# Side-chain swaps in an antibody Fv against a bacterial SH3 domain-containing protein

The target was a bacterial SH3 domain-containing protein, possibly just one domain of it.

Target sequence: MKLVSGALARTTSGLNLRSEPRVTDGNIVAVLVKDALAWAVADPAGLWVKVRANGWTVDGKTLYFEADTRSGVKATVRQPAALVYEGEPDPGGWRRASLVGYVSTGYLTVVDGPA

Its site centred on the loop from Glu88 to Trp94, which includes Pro89, Asp90, Pro91 and Gly92. Beside it lay strand residues Trp56 and Tyr64, loop residues Val58, Asp59 and Asp68, and helical Thr69 and Arg70.

Starting Fv: VH: DVQLQESGPSLVKPSQTLSLTCSVTGDSISKGYSSWIRKFPGNRLEYMGYVDKNGNTYYNPSLKSRISITRDTSKNQYYLDLNSVTTEDTATYYCANKGLKYWGQGTLVTVSA VL: DIVLTQSPATLSVTPGNSVSLSCRASQSIDTFLHWYQQKSHESPRLLIKAASIRLSGIPSRFSGSGSGTDFTLSINSVETEDFGMYFCQQGIKPNLTFGGGTKLEIK

In silico complex, binder last:
Amino acid sequence: MKLVSGALARTTSGLNLRSEPRVTDGNIVAVLVKDALAWAVADPAGLWVKVRANGWTVDGKTLYFEADTRSGVKATVRQPAALVYEGEPDPGGWRRASLVGYVSTGYLTVVDGPA
Amino acid sequence: DVQLQESGPSLVKPSQTLSLTCSVTGDSISKGYSSWIRKFPGNRLEYMGYVDKNGNTYYNPSLKSRISITRDTSKNQYYLDLNSVTTEDTATYYCANKGLKYWGQGTLVTVSA
Amino acid sequence: DIVLTQSPATLSVTPGNSVSLSCRASQSIDTFLHWYQQKSHESPRLLIKAASIRLSGIPSRFSGSGSGTDFTLSINSVETEDFGMYFCQQGIKPNLTFGGGTKLEIK
């Protein structure tokens, strides 16, 4: 399957999520763990693809795969202002959130194509 | 601003159903989680459960056979029903939302013959 | 159930002095511990979420620390308005539990 807009991809290593499609010291907004899932939100441009990683957070410092497990850390958040929150906190303080940014295409494997 | 207010009877007899209403203003209950908490004499707090934005519920296992939390989004109200009460259910009952940030004033319910 | 043990049960302090309140969990709850204040005849007030994040409008003299099983709420230079009950609460599992409370009172 090809890495195109709408595809679900999995990281093959720890992978920097960047605010711009280039490497600079100040543009890492988060670090995705190996095997993190992310949606391609546009077609790749050169070596870069824009992705969205969805999850849950309480403290804005860690994005988790599921609110109930507390295992399976999805991303370490470097720039908390990059989080986009969805809805209200649950009674435990968990809130759905997402990160959008650019990753290198060389560290992704396509898991599922666009619907 | 968000405000919550509990209402209902202050005295309930053993074996009856305790029924309370939480009236919410300043925000819609259809967007989040609507919780009930109680505080027993002696300052022990117990989380009772919630109903979420989709109408799904979570109940404390210690209450699961006796508790029902429901809502009416058109009135912006949600409800607690606690069946088969005993004197051990005497407590101050609170409604709360938004990660337990906003709480009602609390209402004391006494269970006594 | 995750048991939260607060100590001491009562803490007497002269205004202007600093105090620390302890909350210990029966198993790891990472940083998902919240602190509440409840004064007489009032509802609980959320002070600190996720062990260390002070809510907007909470005075800077309040701070929280800890992770895993051992948590502390610190009040630097206690003021007369700070007296009352303090509760910790775990948010890691849906069956939320509260600690037994610490009463902060004037010495």

Numbering runs sequentially along each chain. All structures and binding outcomes here were computed, not measured. Each variant was built from, and compared with, the incumbent, the best design so far.

## Light-chain Ala50 to Thr and Ser52 to Arg

This variant was predicted to be less able to bind. In CDR-L2, Ala50 had grazed target Val58 and Asp59, while Ser52 had no consistent partner. The variant could not be placed reliably, so neither swap could be singled out.

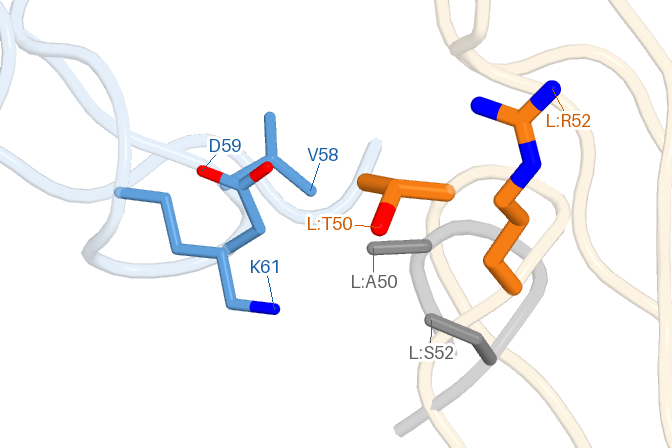
Light-chain Ala50 to Thr and Ser52 to Arg near target Val58, Asp59 and Lys61, with old side chains gray, new ones orange and target residues blue. Here and below, any dashes link polar atoms that lie close in one sampled model; some don't hold up in repeat predictions, and the text doesn't count them.

## Heavy-chain Ser35 to Asp

Under this swap, the modelled interaction was disfavoured. Ser35, in CDR-H1, had only brushed target Pro91. Burying a charge can be costly, but without a dependable pose the cause remained unclear.

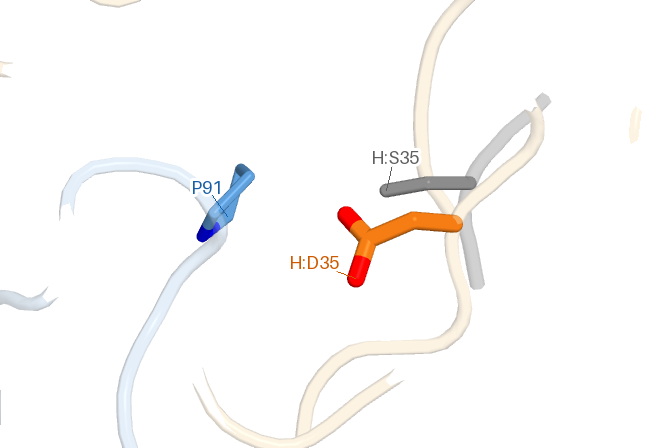
Heavy-chain Ser35 to Asp beside target Pro91.

## Heavy-chain Asp27 to Arg

The predicted consequence was roughly preserved binding. Asp27 had sat near the like charge of target Glu88, whereas Arg lay against it and formed a salt bridge. Heavy-chain Lys98 lost its own bridge to Glu88, so the changes probably cancelled. Asp27 stayed.

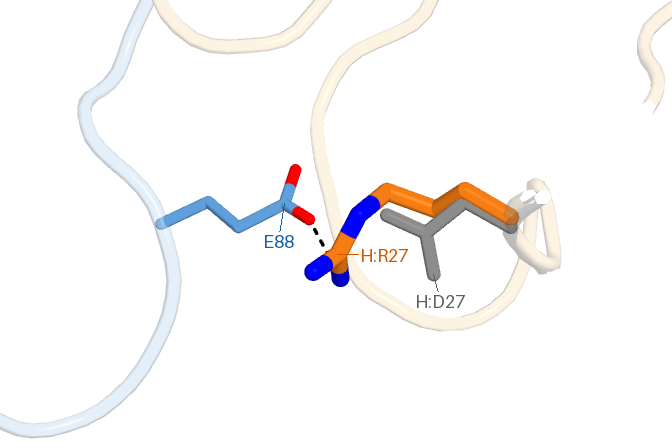
Heavy-chain Asp27 to Arg beside target Glu88.

## Heavy-chain Tyr33 to Leu and Ser35 to Leu

Assessed against the target, this variant showed a large loss in predicted affinity. Tyr33, in CDR-H1, had rested on target Pro89, Asp90 and Pro91, with Ser35 just reaching Pro91. No trustworthy pose emerged to separate the effects of the two leucines.

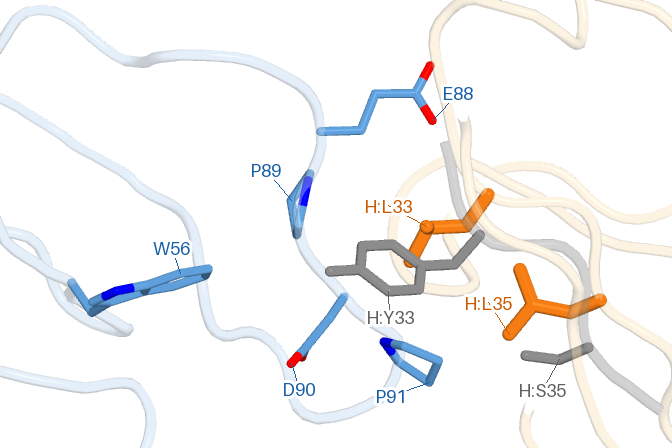
Heavy-chain Tyr33 to Leu and Ser35 to Leu near target Trp56 and Glu88 to Pro91.

## Heavy-chain Tyr33 to Ile

Once Ile alone replaced Tyr33, computed affinity was much lower. The complex was uncertain, but flat aromatic rings stack well on proline, and a branched aliphatic chain probably could not cover target Pro89 to Pro91 in the same way.

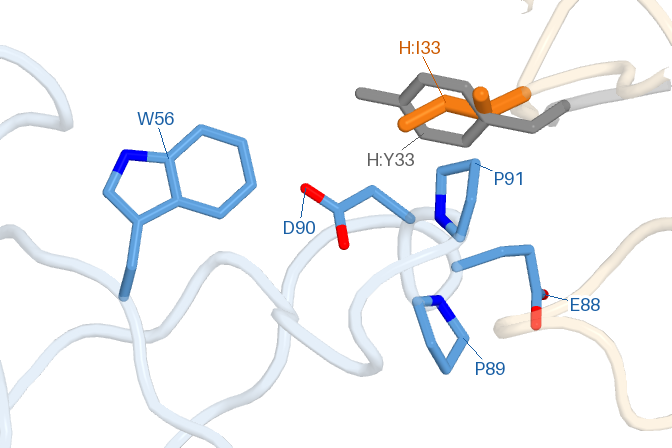
Heavy-chain Tyr33 to Ile near target Trp56 and Glu88 to Pro91.

## Heavy-chain Lys31 to Tyr and Tyr33 to His

Given these swaps, binding was expected to diminish, and no reliable pose appeared. Lys31 had only skimmed target Glu88. His offered a smaller, more polar ring than Tyr for the target prolines, though either swap could have contributed.

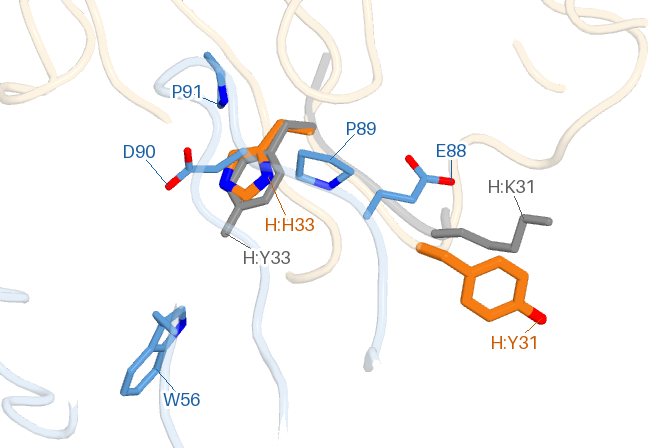
Heavy-chain Tyr33 to His and Lys31 to Tyr near target Trp56 and Glu88 to Pro91.

## Heavy-chain Tyr33 to Glu and light-chain Leu96 to Tyr

This variant was predicted to be far less able to bind. Both original residues had pressed on target Pro91. Glu would bring negative charge to an acidic loop and Tyr might crowd it, but the pose was too doubtful to confirm either idea.

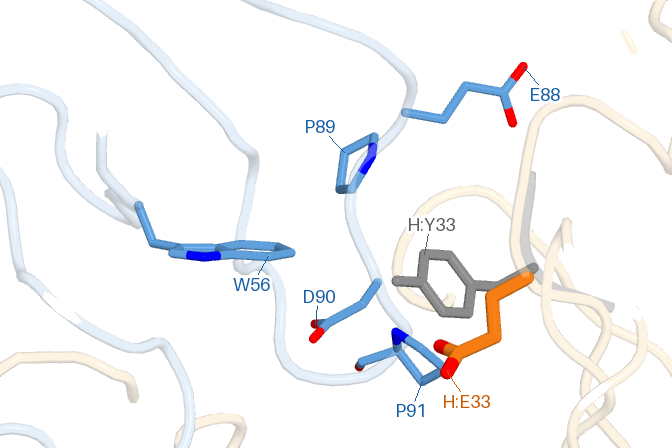
Heavy-chain Tyr33 to Glu, laid onto the earlier design's pose, near target Trp56 and Glu88 to Pro91.

## Light-chain Gly91 to Pro

Under this CDR-L3 swap, the modelled interaction was essentially unaffected. Gly91 had made backbone hydrogen bonds to target Arg70 and Trp94. Pro instead leaned on target Gly92, and light-chain Phe32 reached target Thr69. Packing seemed to offset the lost bonds, and Gly91 stayed.

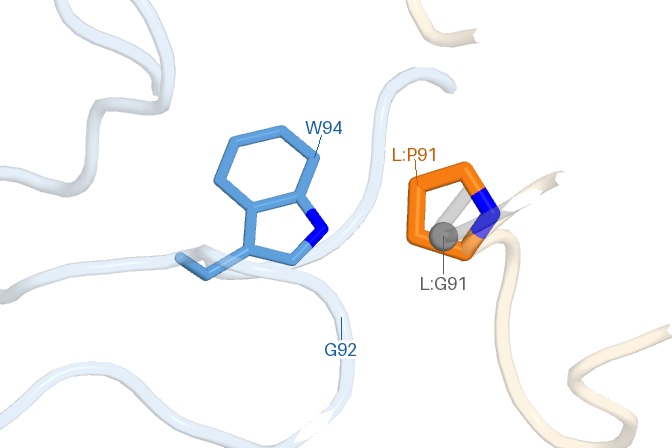
Light-chain Gly91 to Pro near target Gly92 and Trp94.

## Heavy-chain Tyr33 to Lys and light-chain Ile92 to Glu

The predicted consequence was greatly weakened binding. Although the new charges looked complementary to target Asp90 and Arg70, no credible pose formed. Losing the Tyr33 ring might have been enough, leaving the effect of Glu92 unknown.

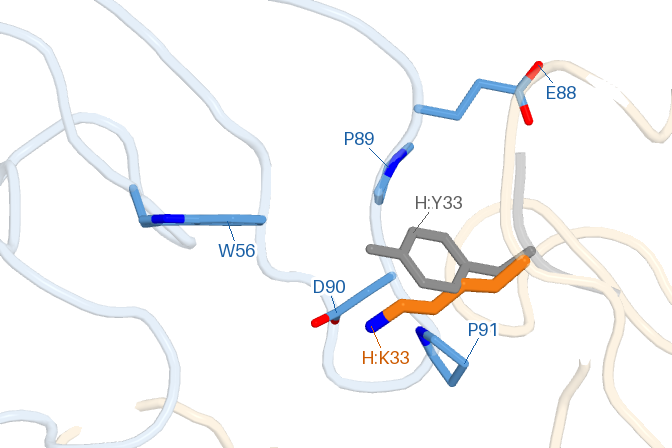
Heavy-chain Tyr33 to Lys, laid onto the earlier design's pose, near target Trp56 and Glu88 to Pro91.

## Light-chain Ile92 to Asn

This variant showed a gain in predicted affinity and became the incumbent. Ile92 had lain against target Arg70, with a backbone hydrogen bond to it. Asn settled on target Asp68 and Thr69, hydrogen bonding to the Thr69 side chain and backbone. Light-chain Phe32 also reached Thr69, while light-chain Gly91 lost its bond to Arg70. A compact amide, able to donate and accept hydrogen bonds, apparently suited this polar patch.

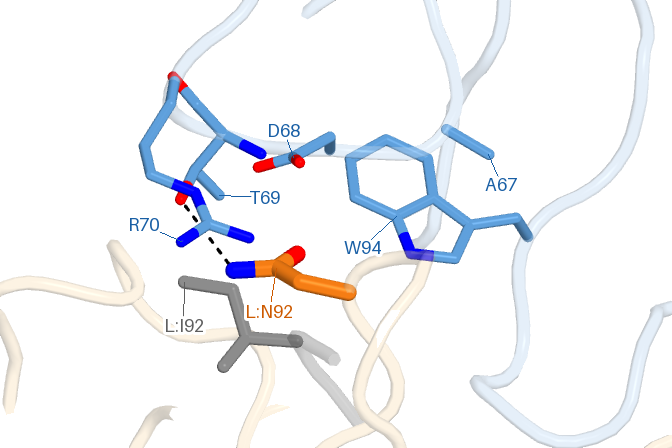
Light-chain Ile92 to Asn near target Ala67 to Arg70 and Trp94.

## Heavy-chain Ser35 to Arg

Once Arg occupied this position, computed affinity was much lower. Ser had scarcely reached target Pro91, and the variant had no dependable pose. A long, charged chain may simply not have fitted there.

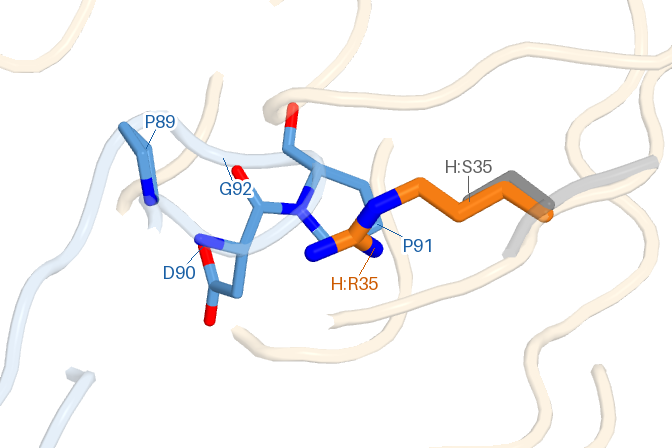
Heavy-chain Ser35 to Arg, laid onto the earlier design's pose, near target Pro89 to Gly92.

## Light-chain Gln89 to Leu

Given this swap, expected binding was about unaltered. Gln89, in CDR-L3, had hydrogen bonded to the backbone of target Pro91, which Leu merely grazed. That bond appeared dispensable here, but Gln89 stayed.

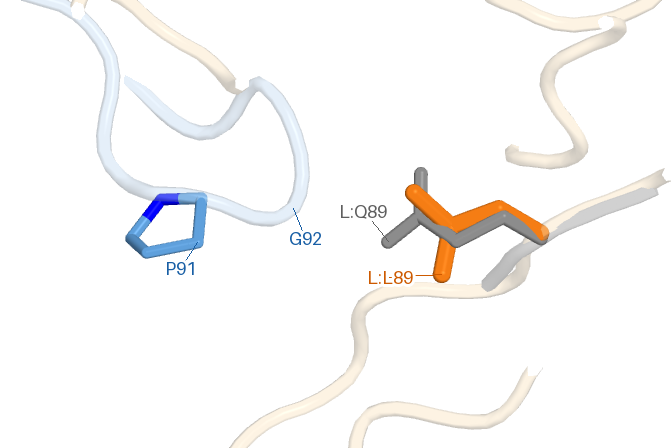
Light-chain Gln89 to Leu near target Pro91 and Gly92.

## Light-chain Phe32 to Val and Ile53 to Gln

This variant was predicted to be better able to bind, and both swaps were kept. Phe32, in CDR-L1, had spread across target Val58, Asp59, Tyr64, Thr69 and Trp94, while Val retained only the hydrophobic Val58 and Trp94. Ile53 had no lasting contact in the incumbent, but Gln rested on target Asp59 and hydrogen bonded to its backbone.

Nearby, light-chain Asp30 met target Thr69, light-chain Thr31 bonded to target Asp59, and light-chain Ala50 settled on target Val58. Removing the ring may have let these loops approach, although neither swap was tested alone.

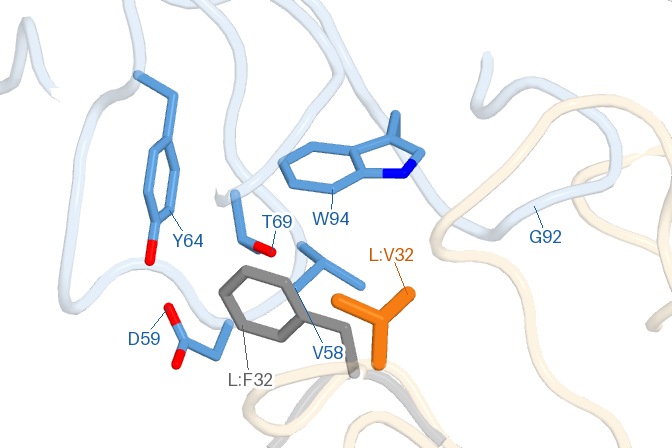
Light-chain Phe32 to Val near target Val58, Asp59, Tyr64, Thr69, Gly92 and Trp94.

## Light-chain Val32 to Ile and Asn92 to Ile

Under these swaps, the modelled interaction was largely unaffected, and neither was kept. Ile32 held target Val58 but lost Trp94. Ile92 exchanged the hydrogen bond to target Thr69 for packing on Arg70, and light-chain Asp30 left Thr69. The contacts did not explain the tie, but Asn92 seemed less important in this combination.

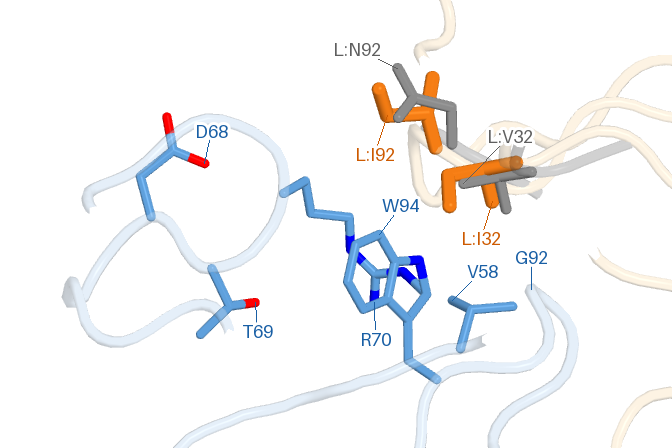
Light-chain Val32 to Ile and Asn92 to Ile near target Val58, Asp68 to Arg70, Gly92 and Trp94.

## Heavy-chain Ser35 to Asp, revisited

The predicted consequence was strengthened binding, and Asp35 joined the incumbent. It sat against target Pro91, which Ser had only brushed. Light-chain Gln89 gained a hydrogen bond to the Pro91 backbone, and light-chain Asn92 packed against target Thr69. This swap had fared worse on the starting design, so the intervening light-chain changes presumably allowed a pose that accommodated it.

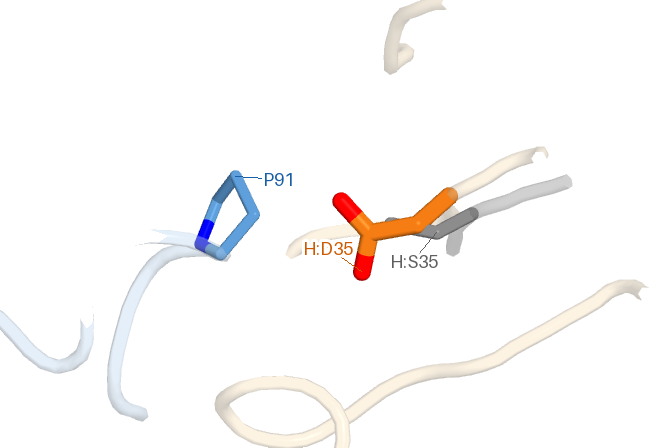
Heavy-chain Ser35 to Asp beside target Pro91.

## Light-chain Gln27 to Asp and Lys93 to Gly

This variant showed no real change in predicted affinity and was set aside. Neither Gln27 nor Asp27 engaged the target consistently. Lys93 had made a backbone hydrogen bond to target Arg70, whereas Gly only skimmed target Asp68 and Arg70. Light-chain Asn92 picked up a backbone bond to Arg70, perhaps compensating.

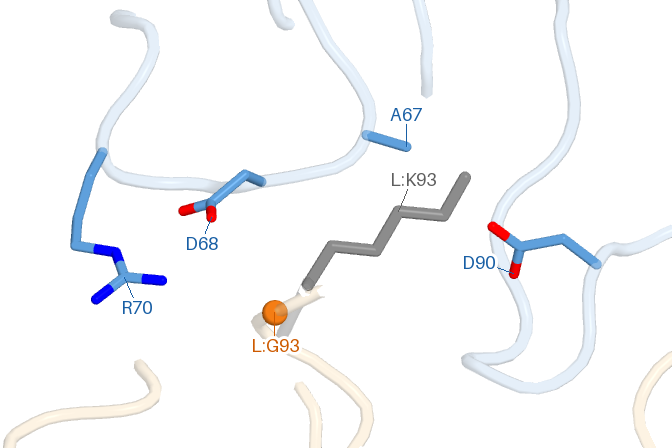
Light-chain Lys93 to Gly near target Ala67, Asp68, Arg70 and Asp90.

## Heavy-chain Leu100 to Lys

Once Lys entered CDR-H3 here, computed affinity was lower. It traded Leu's packing on target Pro91 for a hydrogen bond to that residue's backbone. Heavy-chain Gly99 lost its backbone bond to target Pro89, and light-chain Gln89 its bond to Pro91. Nonpolar packing seemed more valuable at this position.

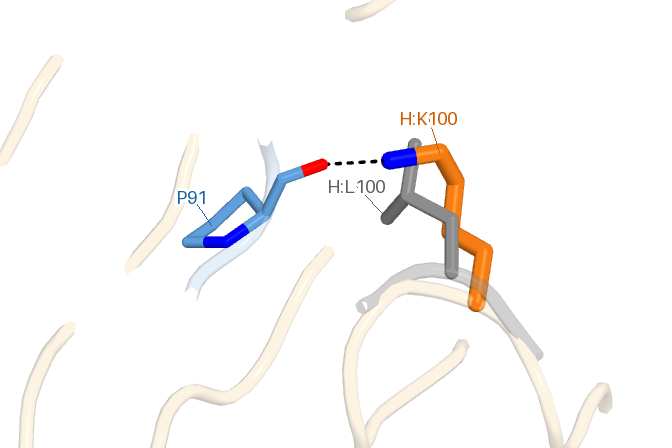
Heavy-chain Leu100 to Lys beside target Pro91.

## Light-chain Asn92 to Lys

Given this swap, binding was expected to diminish. Asn had nestled against target Thr69 and hydrogen bonded to it, while Lys only glanced off target Tyr64, Arg70 and Trp94. Light-chain Asp30 and Gln89 lost contacts with target Thr69 and Pro91, respectively. A long cation probably sat poorly beside Arg70.

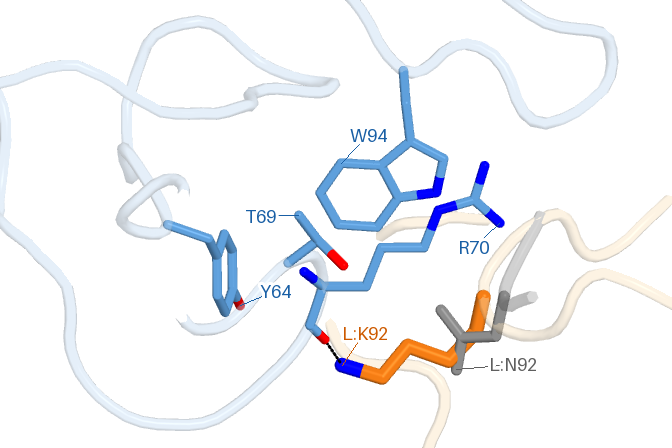
Light-chain Asn92 to Lys near target Tyr64, Thr69, Arg70 and Trp94.

## The resulting design

The best design carried heavy-chain Ser35 to Asp and light-chain Phe32 to Val, Ile53 to Gln and Ile92 to Asn. It was predicted to bind far better than the start, with a confidently modelled interface.

Final Fv: VH: DVQLQESGPSLVKPSQTLSLTCSVTGDSISKGYSDWIRKFPGNRLEYMGYVDKNGNTYYNPSLKSRISITRDTSKNQYYLDLNSVTTEDTATYYCANKGLKYWGQGTLVTVSA VL: DIVLTQSPATLSVTPGNSVSLSCRASQSIDTVLHWYQQKSHESPRLLIKAASQRLSGIPSRFSGSGSGTDFTLSINSVETEDFGMYFCQQGNKPNLTFGGGTKLEIK

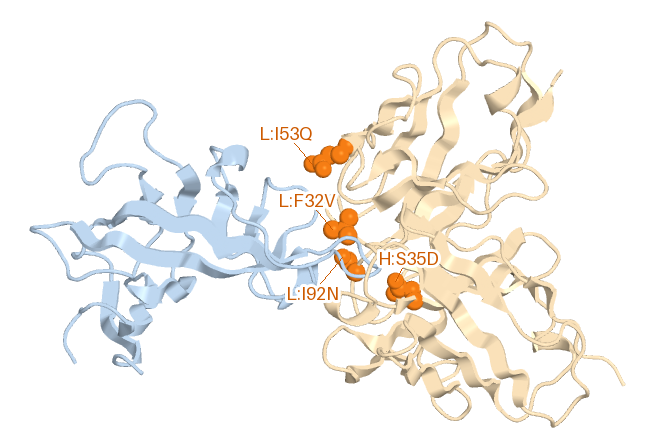
The final complex, with the target pale blue, the binder pale orange and side chains that differ from the start as orange spheres.

## What the predictions favour

The predictions favoured enclosing target Pro91 with aromatic and aliphatic side chains: heavy-chain Tyr33, Tyr47, Tyr50 and Leu100, and light-chain Leu96. Tyr33 looked especially important, since every variant lacking it fared worse. Short Asp at heavy-chain 35 helped only after the light chain had changed. Along the same target loop, heavy-chain Lys98 paired with Glu88, and light-chain His34 bonded to the Gly92 backbone.

Elsewhere, the models preferred a modest hydrophobe at light-chain 32, facing target Val58 and Trp94, together with Gln at light-chain 53 for the target Asp59 backbone. Asn at light-chain 92 suited target Thr69, though Ile was tolerated alongside Ile32.

The predictions argued against long cations at heavy-chain 35 and 100 or light-chain 92, and gave no reward for a salt bridge that merely displaced another.